Engineer: A tyrosine on one of the target's helices lies in the middle of the site, near a tryptophan and an arginine. The target is a bacterial methylated-DNA-[protein]-cysteine S-methyltransferase DNA binding domain-containing protein, and the binder is a 75-residue minibinder.

Target sequence: MSKTRQKPAERRRSFNARVYEIVRIIPTGKIMTYGAIGRLIPPPRGVDGGAYEKVRARWVGYALADCPDDIPWHRVINAAGRVSPRPGYDGMRQRILLEQEGVIFDEHGRVNLQDYLWTPLASWLTRHGLRPARG

Starting binder: MSRPEEIYRALRRWIAEHELDISDRTARSLARIADDIGGESIEEIVDDFAYYYSGSKDPETRRAFVRARRAVARR

Structure prediction before any mutation:
Amino acid sequence: MSKTRQKPAERRRSFNARVYEIVRIIPTGKIMTYGAIGRLIPPPRGVDGGAYEKVRARWVGYALADCPDDIPWHRVINAAGRVSPRPGYDGMRQRILLEQEGVIFDEHGRVNLQDYLWTPLASWLTRHGLRPARG
Amino acid sequence: MSRPEEIYRALRRWIAEHELDISDRTARSLARIADDIGGESIEEIVDDFAYYYSGSKDPETRRAFVRARRAVARR
Repeated sequence: MSKTRQKPAERRRSFNARVYEIVRIIPTGKIMTYGAIGRLIPPPRGVDGGAYEKVRARWVGYALADCPDDIPWHRVINAAGRVSPRPGYDGMRQRILLEQEGVIFDEHGRVNLQDYLWTPLASWLTRHGLRPARG
Repeated sequence: MSRPEEIYRALRRWIAEHELDISDRTARSLARIADDIGGESIEEIVDDFAYYYSGSKDPETRRAFVRARRAVARR
């Protein structure tokens, strides 16, 4: 009866499940950006669409901060084509994992996104209740 | 103090004030990722996290952040 209002924890878990659903199917040697993933996920129920557009990329990052071990989080990078701007820990590990999959970083530590960006098929997105990809 | 550490302390205070079950390791991951995505003030980052966690742009949630920031900003 209270279908119109989810509890915050349920809303957050539902959003995170969508992130994991998408990230889990990114192929080896391909990548997506935080923003691209966020654009595929409809605003959670009760979340204003305009406000959501401003935060969705960061919310994807939050979902991946403590994701299950089987989620290939390393295949998600920022829109600048860089892994972490703080080399060493997670950023260095992420680059190593991507290089093992055949992703090439240039002399500035950037990936040419045009070579590696991937998006799910439109039919898959529709079947999973996700928004269509743009371009 | 580094920017990720400043974010972490602000998040930890918000977490504590709301008695959330979020581990220190997770809070540090959140802070690192927020800094990595970049482009906003620490207040905005914590606001966005509270929005993510609570699902609301509630003014009371924001006031709790201001109180937490004042405690941290004492230097």

How do they meet?

Analyst: Every structure and outcome here is computed, and none has been tested experimentally. That tyrosine is the target's Tyr62, touched by binder Leu30, Phe49 and Tyr52. The binder's second helix runs past target Tyr34, Ala65 and Asp66, while its third faces Arg12, Arg58 and Trp59. Each variant is compared with the reference, the best design so far.

Engineer: What happens when the binder takes Asp35 to Gln, Asp48 to Met, Phe49 to Val and Tyr53 to Asp?

Analyst: The modelled interface deteriorates sharply, with no reliable placement of the binder. The aspartates had formed salt bridges with target Arg86 and Arg58, and the rings had touched Tyr62 and Arg12. Any of these changes could be responsible.

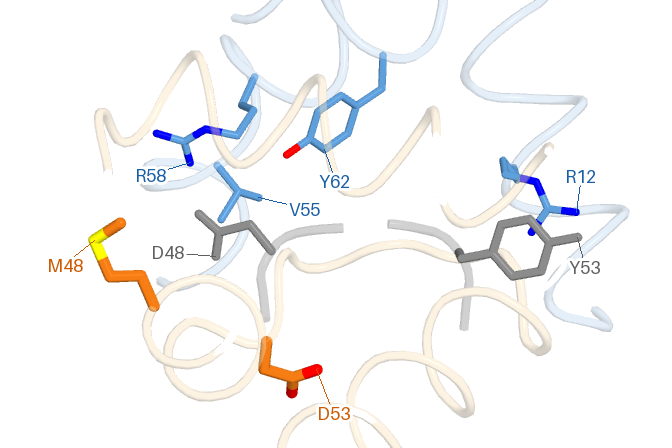
Asp48 to Met and Tyr53 to Asp, overlaid on the earlier pose near target Arg12, Arg58 and Tyr62, with old side chains gray, new ones orange and target residues blue. In every panel, a dashed line is a polar contact in that particular model; some don't hold up in repeat predictions, and the text doesn't count them.

Engineer: And Ile37 to Trp with Tyr53 to Glu?

Analyst: It comes out far behind in the prediction, again without a trustworthy pose. Tryptophan may be too bulky where Ile37 meets target Tyr34 and Arg58, or glutamate may poorly replace the ring against Arg12.

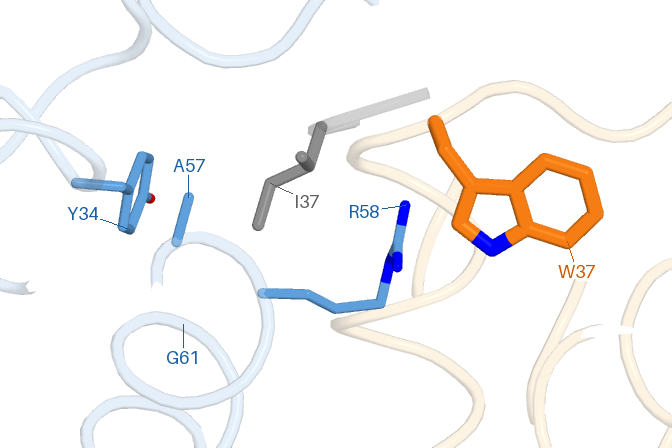
Ile37 to Trp, overlaid on the earlier pose near target Tyr34 and Arg58.

Engineer: What about Ser29 to Arg?

Analyst: The modelled interface improves, making this the reference. Serine only rested against target Ala65. Arginine keeps that contact, hydrogen-bonds to the Ala65 backbone and forms a salt bridge with Asp90, so its length and positive charge both seem useful.

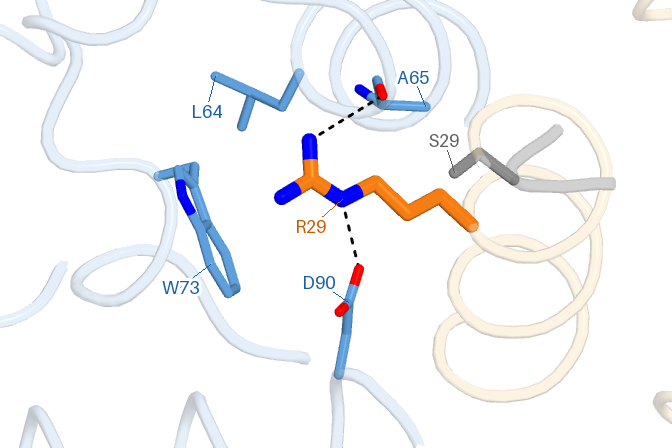
Ser29 to Arg near target Ala65 and Asp90.

Engineer: How do Thr26 to Val and Ile33 to Ala fare?

Analyst: They come out behind in the prediction. Valine still touches target Asp66, but alanine retains only Gly61 from a patch that included Tyr34 and Ala65. That lost coverage is a plausible cause, though binder Ile45 also loses its backbone hydrogen bond to target Tyr62.

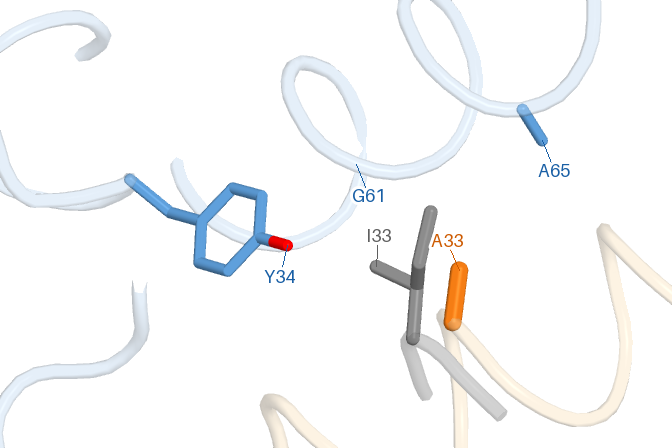
Ile33 to Ala near target Tyr34, Gly61 and Ala65.

Engineer: Suppose we combine Arg28 to Glu, Arg32 to Glu, Ile37 to Tyr and Ile45 to Glu.

Analyst: The modelled interface deteriorates badly, and the binder's position becomes uncertain. Binder Arg32 lay near the like charge of target Arg86, but also against Asp90, which could repel a glutamate. The substitutions cannot be judged separately.

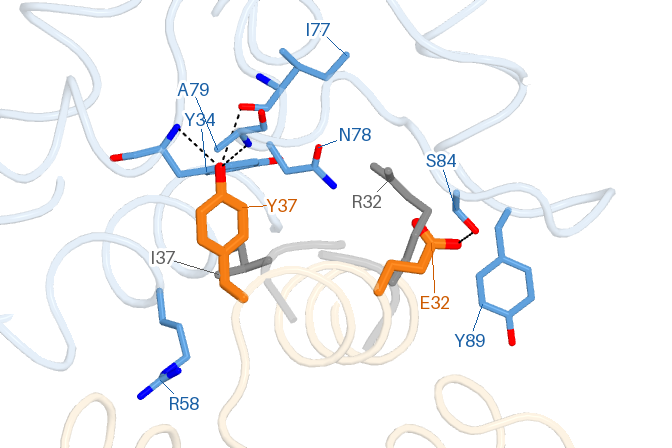
Ile37 to Tyr and Arg32 to Glu, overlaid on the earlier pose near target Tyr34, Arg58 and Tyr89.

Engineer: And Thr26 to Tyr, Arg29 to Tyr, Arg32 to Val and Ile37 to Tyr?

Analyst: That variant falls far behind in the prediction, with no dependable pose. Tyrosine cannot reproduce binder Arg29's salt bridge to target Asp90, and the added rings may crowd the second helix's contact face.

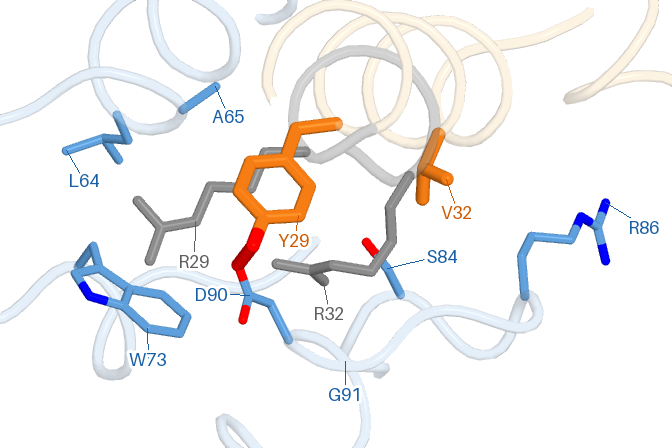
Arg29 to Tyr and Arg32 to Val, overlaid on the earlier pose near target Ala65, Arg86 and Asp90.

Engineer: What comes of Leu11 to Phe, Leu30 to Gln, Ile33 to Lys and Ser54 to Gly?

Analyst: This comes out ahead in the prediction and becomes the reference. Phe11 reaches target Tyr62, whereas leucine made no steady contact. Gln30 and Lys33 keep their predecessors' contacts while adding hydrogen bonds to the target's Tyr62 backbone and Tyr34, respectively. Position 54 still only grazes target Pro8. Long side chains with polar tips appear to suit this surface, although the credit belongs to the set.

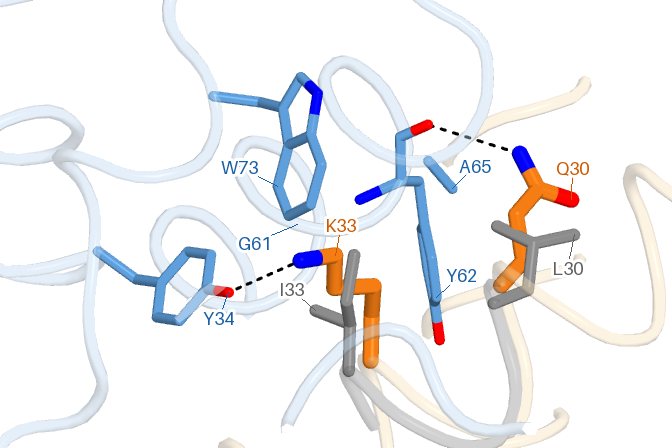
Ile33 to Lys and Leu30 to Gln near target Tyr34, Tyr62 and Ala65.

Engineer: How about Asp48 to Asn with Tyr52 to Leu?

Analyst: The modelled interface deteriorates so severely that no pose is credible. Asparagine lacks the charge that paired with target Arg58. Leucine removes a ring that touched target Arg12, Trp59 and Tyr62, along with a hydrogen bond to Asn16.

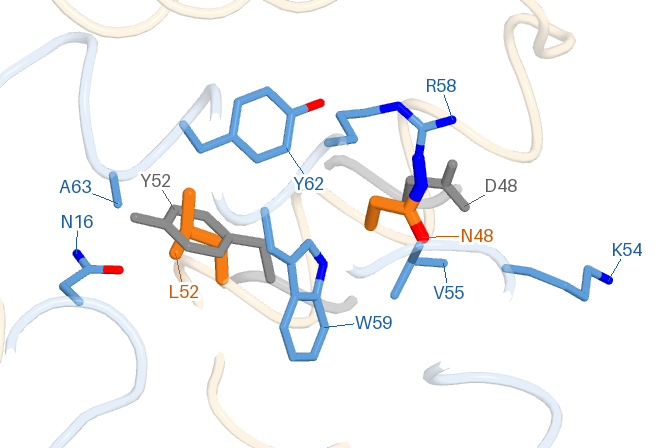
Asp48 to Asn and Tyr52 to Leu, overlaid on the earlier pose near target Asn16, Arg58 and Trp59.

Engineer: And Ile7 to Leu with Tyr52 to Phe?

Analyst: The pair ends up far behind in the prediction. Neither residue at position 7 contacts the target steadily. Phe52 keeps the other ring contacts but loses target Asn16, which suggests the hydroxyl matters, though an effect of Leu7 within the binder remains possible.

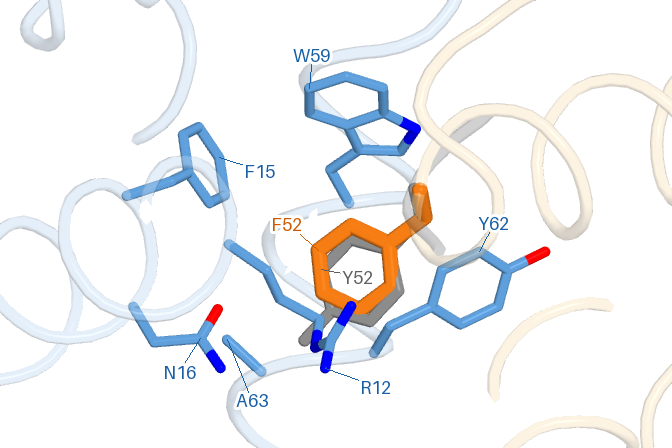
Tyr52 to Phe near target Asn16, Trp59 and Tyr62.

Engineer: What do Arg29 to His and Tyr51 to Leu do?

Analyst: The modelled interface deteriorates. Histidine preserves the interactions with target Ala65 but not the salt bridge to Asp90. Leucine stays against target Trp59 and gains a backbone hydrogen bond to Arg11, yet loses Val47. Both replacements probably lack reach.

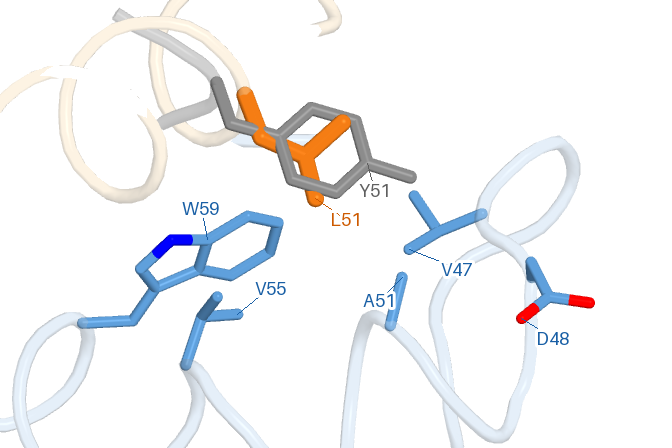
Tyr51 to Leu near target Val47 and Trp59.

Engineer: And Phe11 to Trp alone?

Analyst: It comes out behind in the prediction. The larger ring loses steady contact with target Tyr62, and binder Gln30 comes away from both Tyr62 and Ala65. Tryptophan seems to disturb a local fit that accommodates phenylalanine.

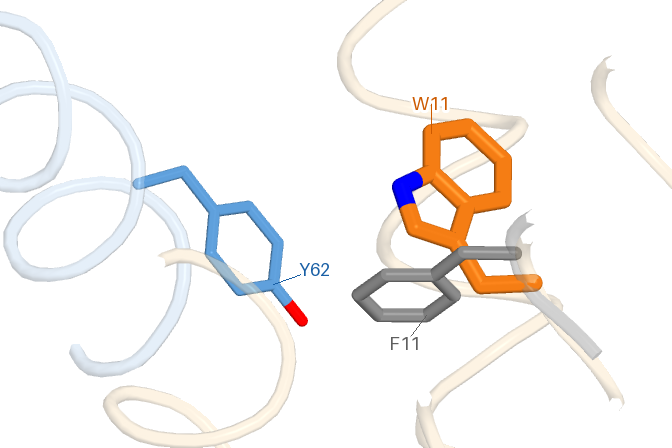
Phe11 to Trp near target Tyr62.

Engineer: What about Phe11 to Gln, Arg32 to His, Ile37 to Ala and Tyr51 to His?

Analyst: There the modelled interface deteriorates greatly. Gln11 only brushes target Tyr62, His32 loses Gly88 and Tyr89, Ala37 loses Tyr34 and Ala57, and His51 loses Val47. A new salt bridge from binder Lys33 to target Asp90 apparently cannot offset such widespread thinning.

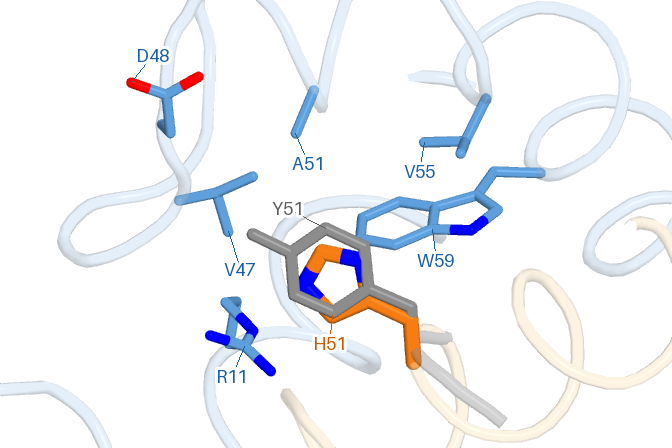
Tyr51 to His near target Val47 and Trp59.

Engineer: Take Arg3 to Leu, Ile37 to Val, Glu40 to His and Tyr52 to Met.

Analyst: They come out far behind in the prediction, leaving the pose unresolved. Binder Arg3 had no steady contact, but Ile37 and Glu40 both touched target Arg58. Methionine also lacks Tyr52's ring and its hydroxyl for target Asn16, so several causes are possible.

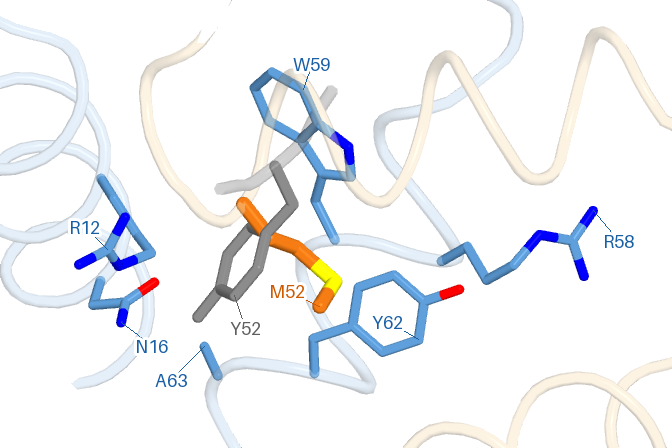
Tyr52 to Met, overlaid on the earlier pose near target Asn16, Trp59 and Tyr62.

Engineer: And Arg32 to Lys, Ala34 to Gln, Ile45 to Asp and Lys57 to Met?

Analyst: The modelled interface deteriorates heavily, despite new salt bridges from Asp45 to target Arg58 and from binder Arg25 to target Asp66. Lys32 loses the hydrogen bond to target Gly88, Gln34 loses alanine's close fit against Arg58 and Tyr62, and position 57 stays out of steady contact. Binder Phe11 and Arg29 also lose target Tyr62 and Asp90, respectively, suggesting that the fit shifts.

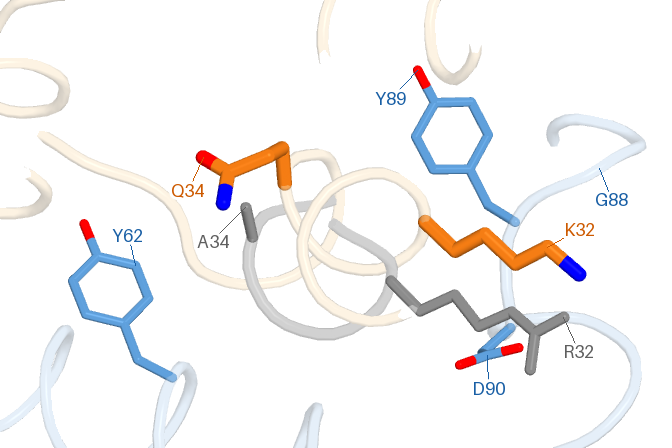
Arg32 to Lys and Ala34 to Gln near target Tyr62, Gly88 and Tyr89, with the old binder overlaid on the new pose.

Engineer: How does Pro4 to Val with Asp48 to Glu turn out?

Analyst: Far behind in the prediction. Glutamate keeps aspartate's contacts, including the salt bridge to target Arg58, while Val4 keeps Tyr89 but loses Arg86. These modest changes do not explain so large a drop.

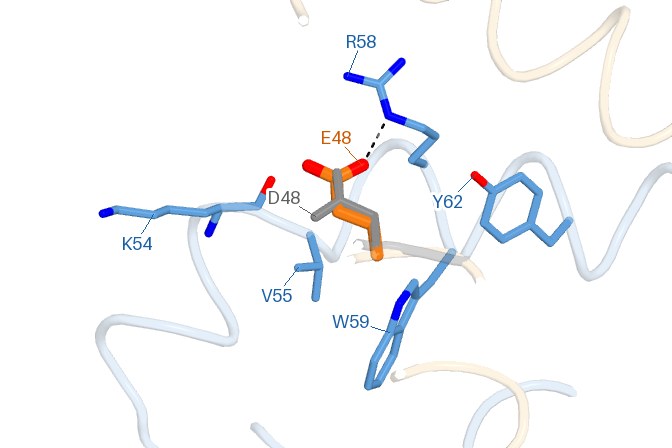
Asp48 to Glu near target Val55, Arg58 and Trp59.

Engineer: And Ala34 to Ser with Gly38 to Val?

Analyst: The modelled interface deteriorates steeply. Ser34 trades close contact with target Arg58 and Tyr62 for a backbone hydrogen bond to Arg58, and Val38 merely skims Arg82. Binder Arg32 and Asp36 lose hydrogen bonds to target Gly88 and Asn78. Valine may strain the loop where glycine was, displacing its neighbours.

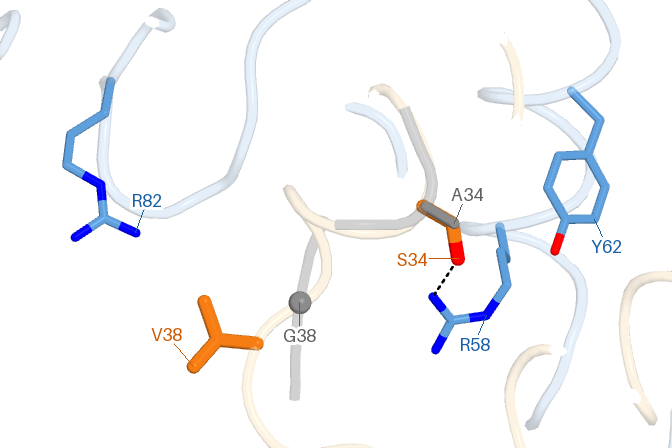
Ala34 to Ser and Gly38 to Val near target Arg58, Tyr62 and Arg82.

Engineer: What about Thr26 to Val with Arg32 to Met?

Analyst: The modelled interface improves, and both substitutions enter the reference. Valine stays against target Asp66 and methionine against Tyr89, although hydrogen bonds to Asp66 and the Gly88 backbone disappear. The contacts do not explain the gain. Perhaps methionine suits the aromatic neighbour while removing a positive charge near target Arg86. Val26 also appeared in the losing pair with Ala33, which casts more suspicion on that alanine.

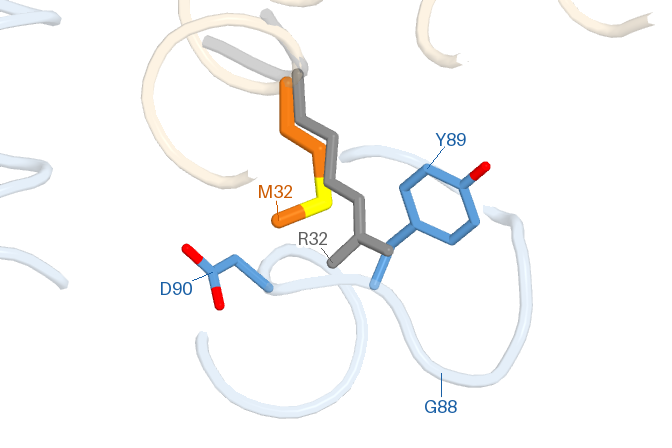
Arg32 to Met near target Gly88, Tyr89 and Asp90.

Engineer: And Phe11 to Leu, Met32 to Ala, Asp48 to Ser and Gly55 to Glu?

Analyst: That combination comes out far behind in the prediction. Leu11 loses target Tyr62, though Ala32 still touches Tyr89. Ser48 swaps the salt bridge to target Arg58 for a hydrogen bond to Tyr62, and Glu55 trades a backbone hydrogen bond to Arg11 for contact with Pro8. Binder Glu40 now pairs with target Arg58, apparently without compensating.

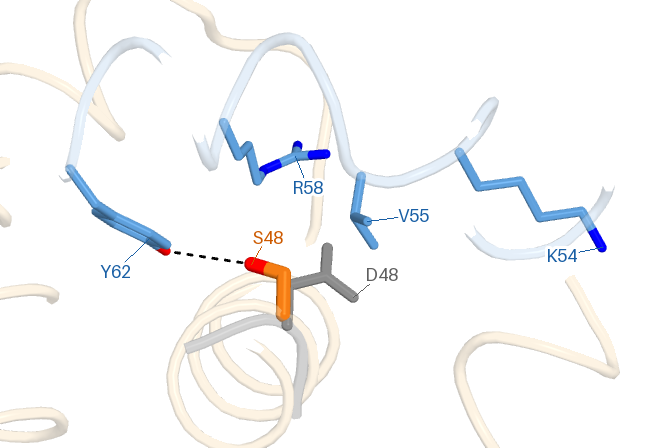
Asp48 to Ser near target Val55, Arg58 and Tyr62.

Engineer: What happens with Tyr51 to Ala and Tyr52 to Phe?

Analyst: The modelled interface deteriorates. Alanine gives up target Val47, Ala51 and Val55 and scarcely reaches Trp59. Phe52 gains target Phe15 but again loses Asn16. Either loss could contribute.

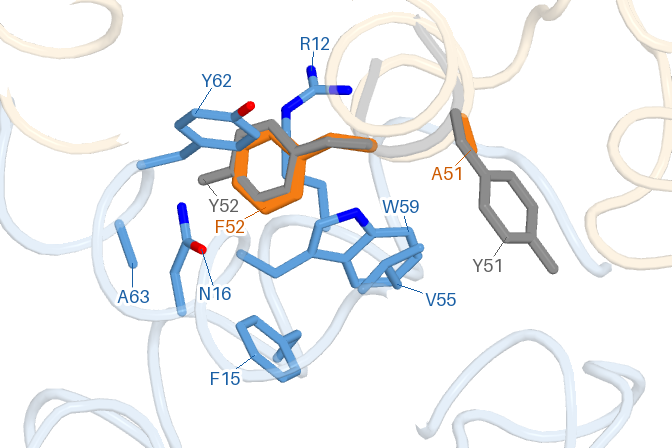
Tyr52 to Phe and Tyr51 to Ala near target Phe15, Asn16, Val55 and Trp59.

Engineer: Which design is best overall?

Analyst: The one carrying Phe11, Val26, Arg29, Gln30, Met32, Lys33 and Gly54. It comes out far ahead of the start in the prediction, with a confidently modelled interface.

Final binder: MSRPEEIYRAFRRWIAEHELDISDRVARRQAMKADDIGGESIEEIVDDFAYYYGGSKDPETRRAFVRARRAVARR

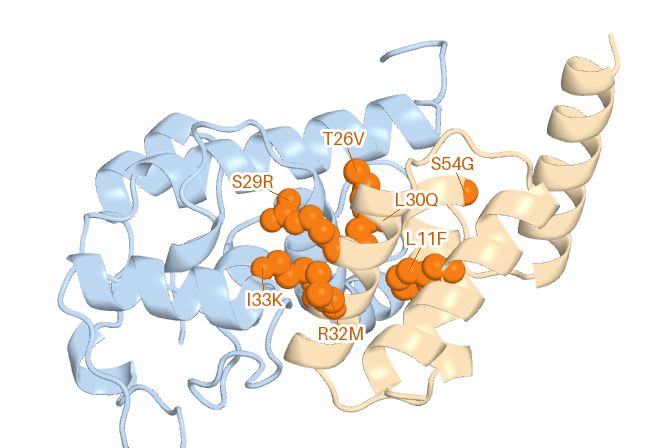
The whole final complex, with the target pale blue, the binder pale orange and side chains that differ from the start as orange spheres.

Engineer: So what does this target want from a binder?

Analyst: The predictions favor surrounding target Tyr62 with binder Phe11, Gln30, Ala34, Phe49 and Tyr52. On the second helix they favor arginine at 29 to reach target Asp90, a long side chain with a polar tip at 33 for Tyr34, and isoleucine at 37 against Arg58. Nonpolar residues suit 26 and 32, at least as the valine and methionine pair.

On the third helix they favor aspartate at 48 opposite target Arg58, and tyrosines at 51, 52 and 53. These respectively cover the target's patch around Val47 and Trp59, hydrogen-bond to Asn16 and lie against Arg12.

Only the gain from Arg29 and the loss from Trp11 are isolated, so the rest is inferred from contacts and combinations. With that caveat, the predictions favor avoiding tryptophan at 11, larger residues at 34 and 38, rings or shorter side chains at 37, and replacement of Asp48 or those three tyrosines.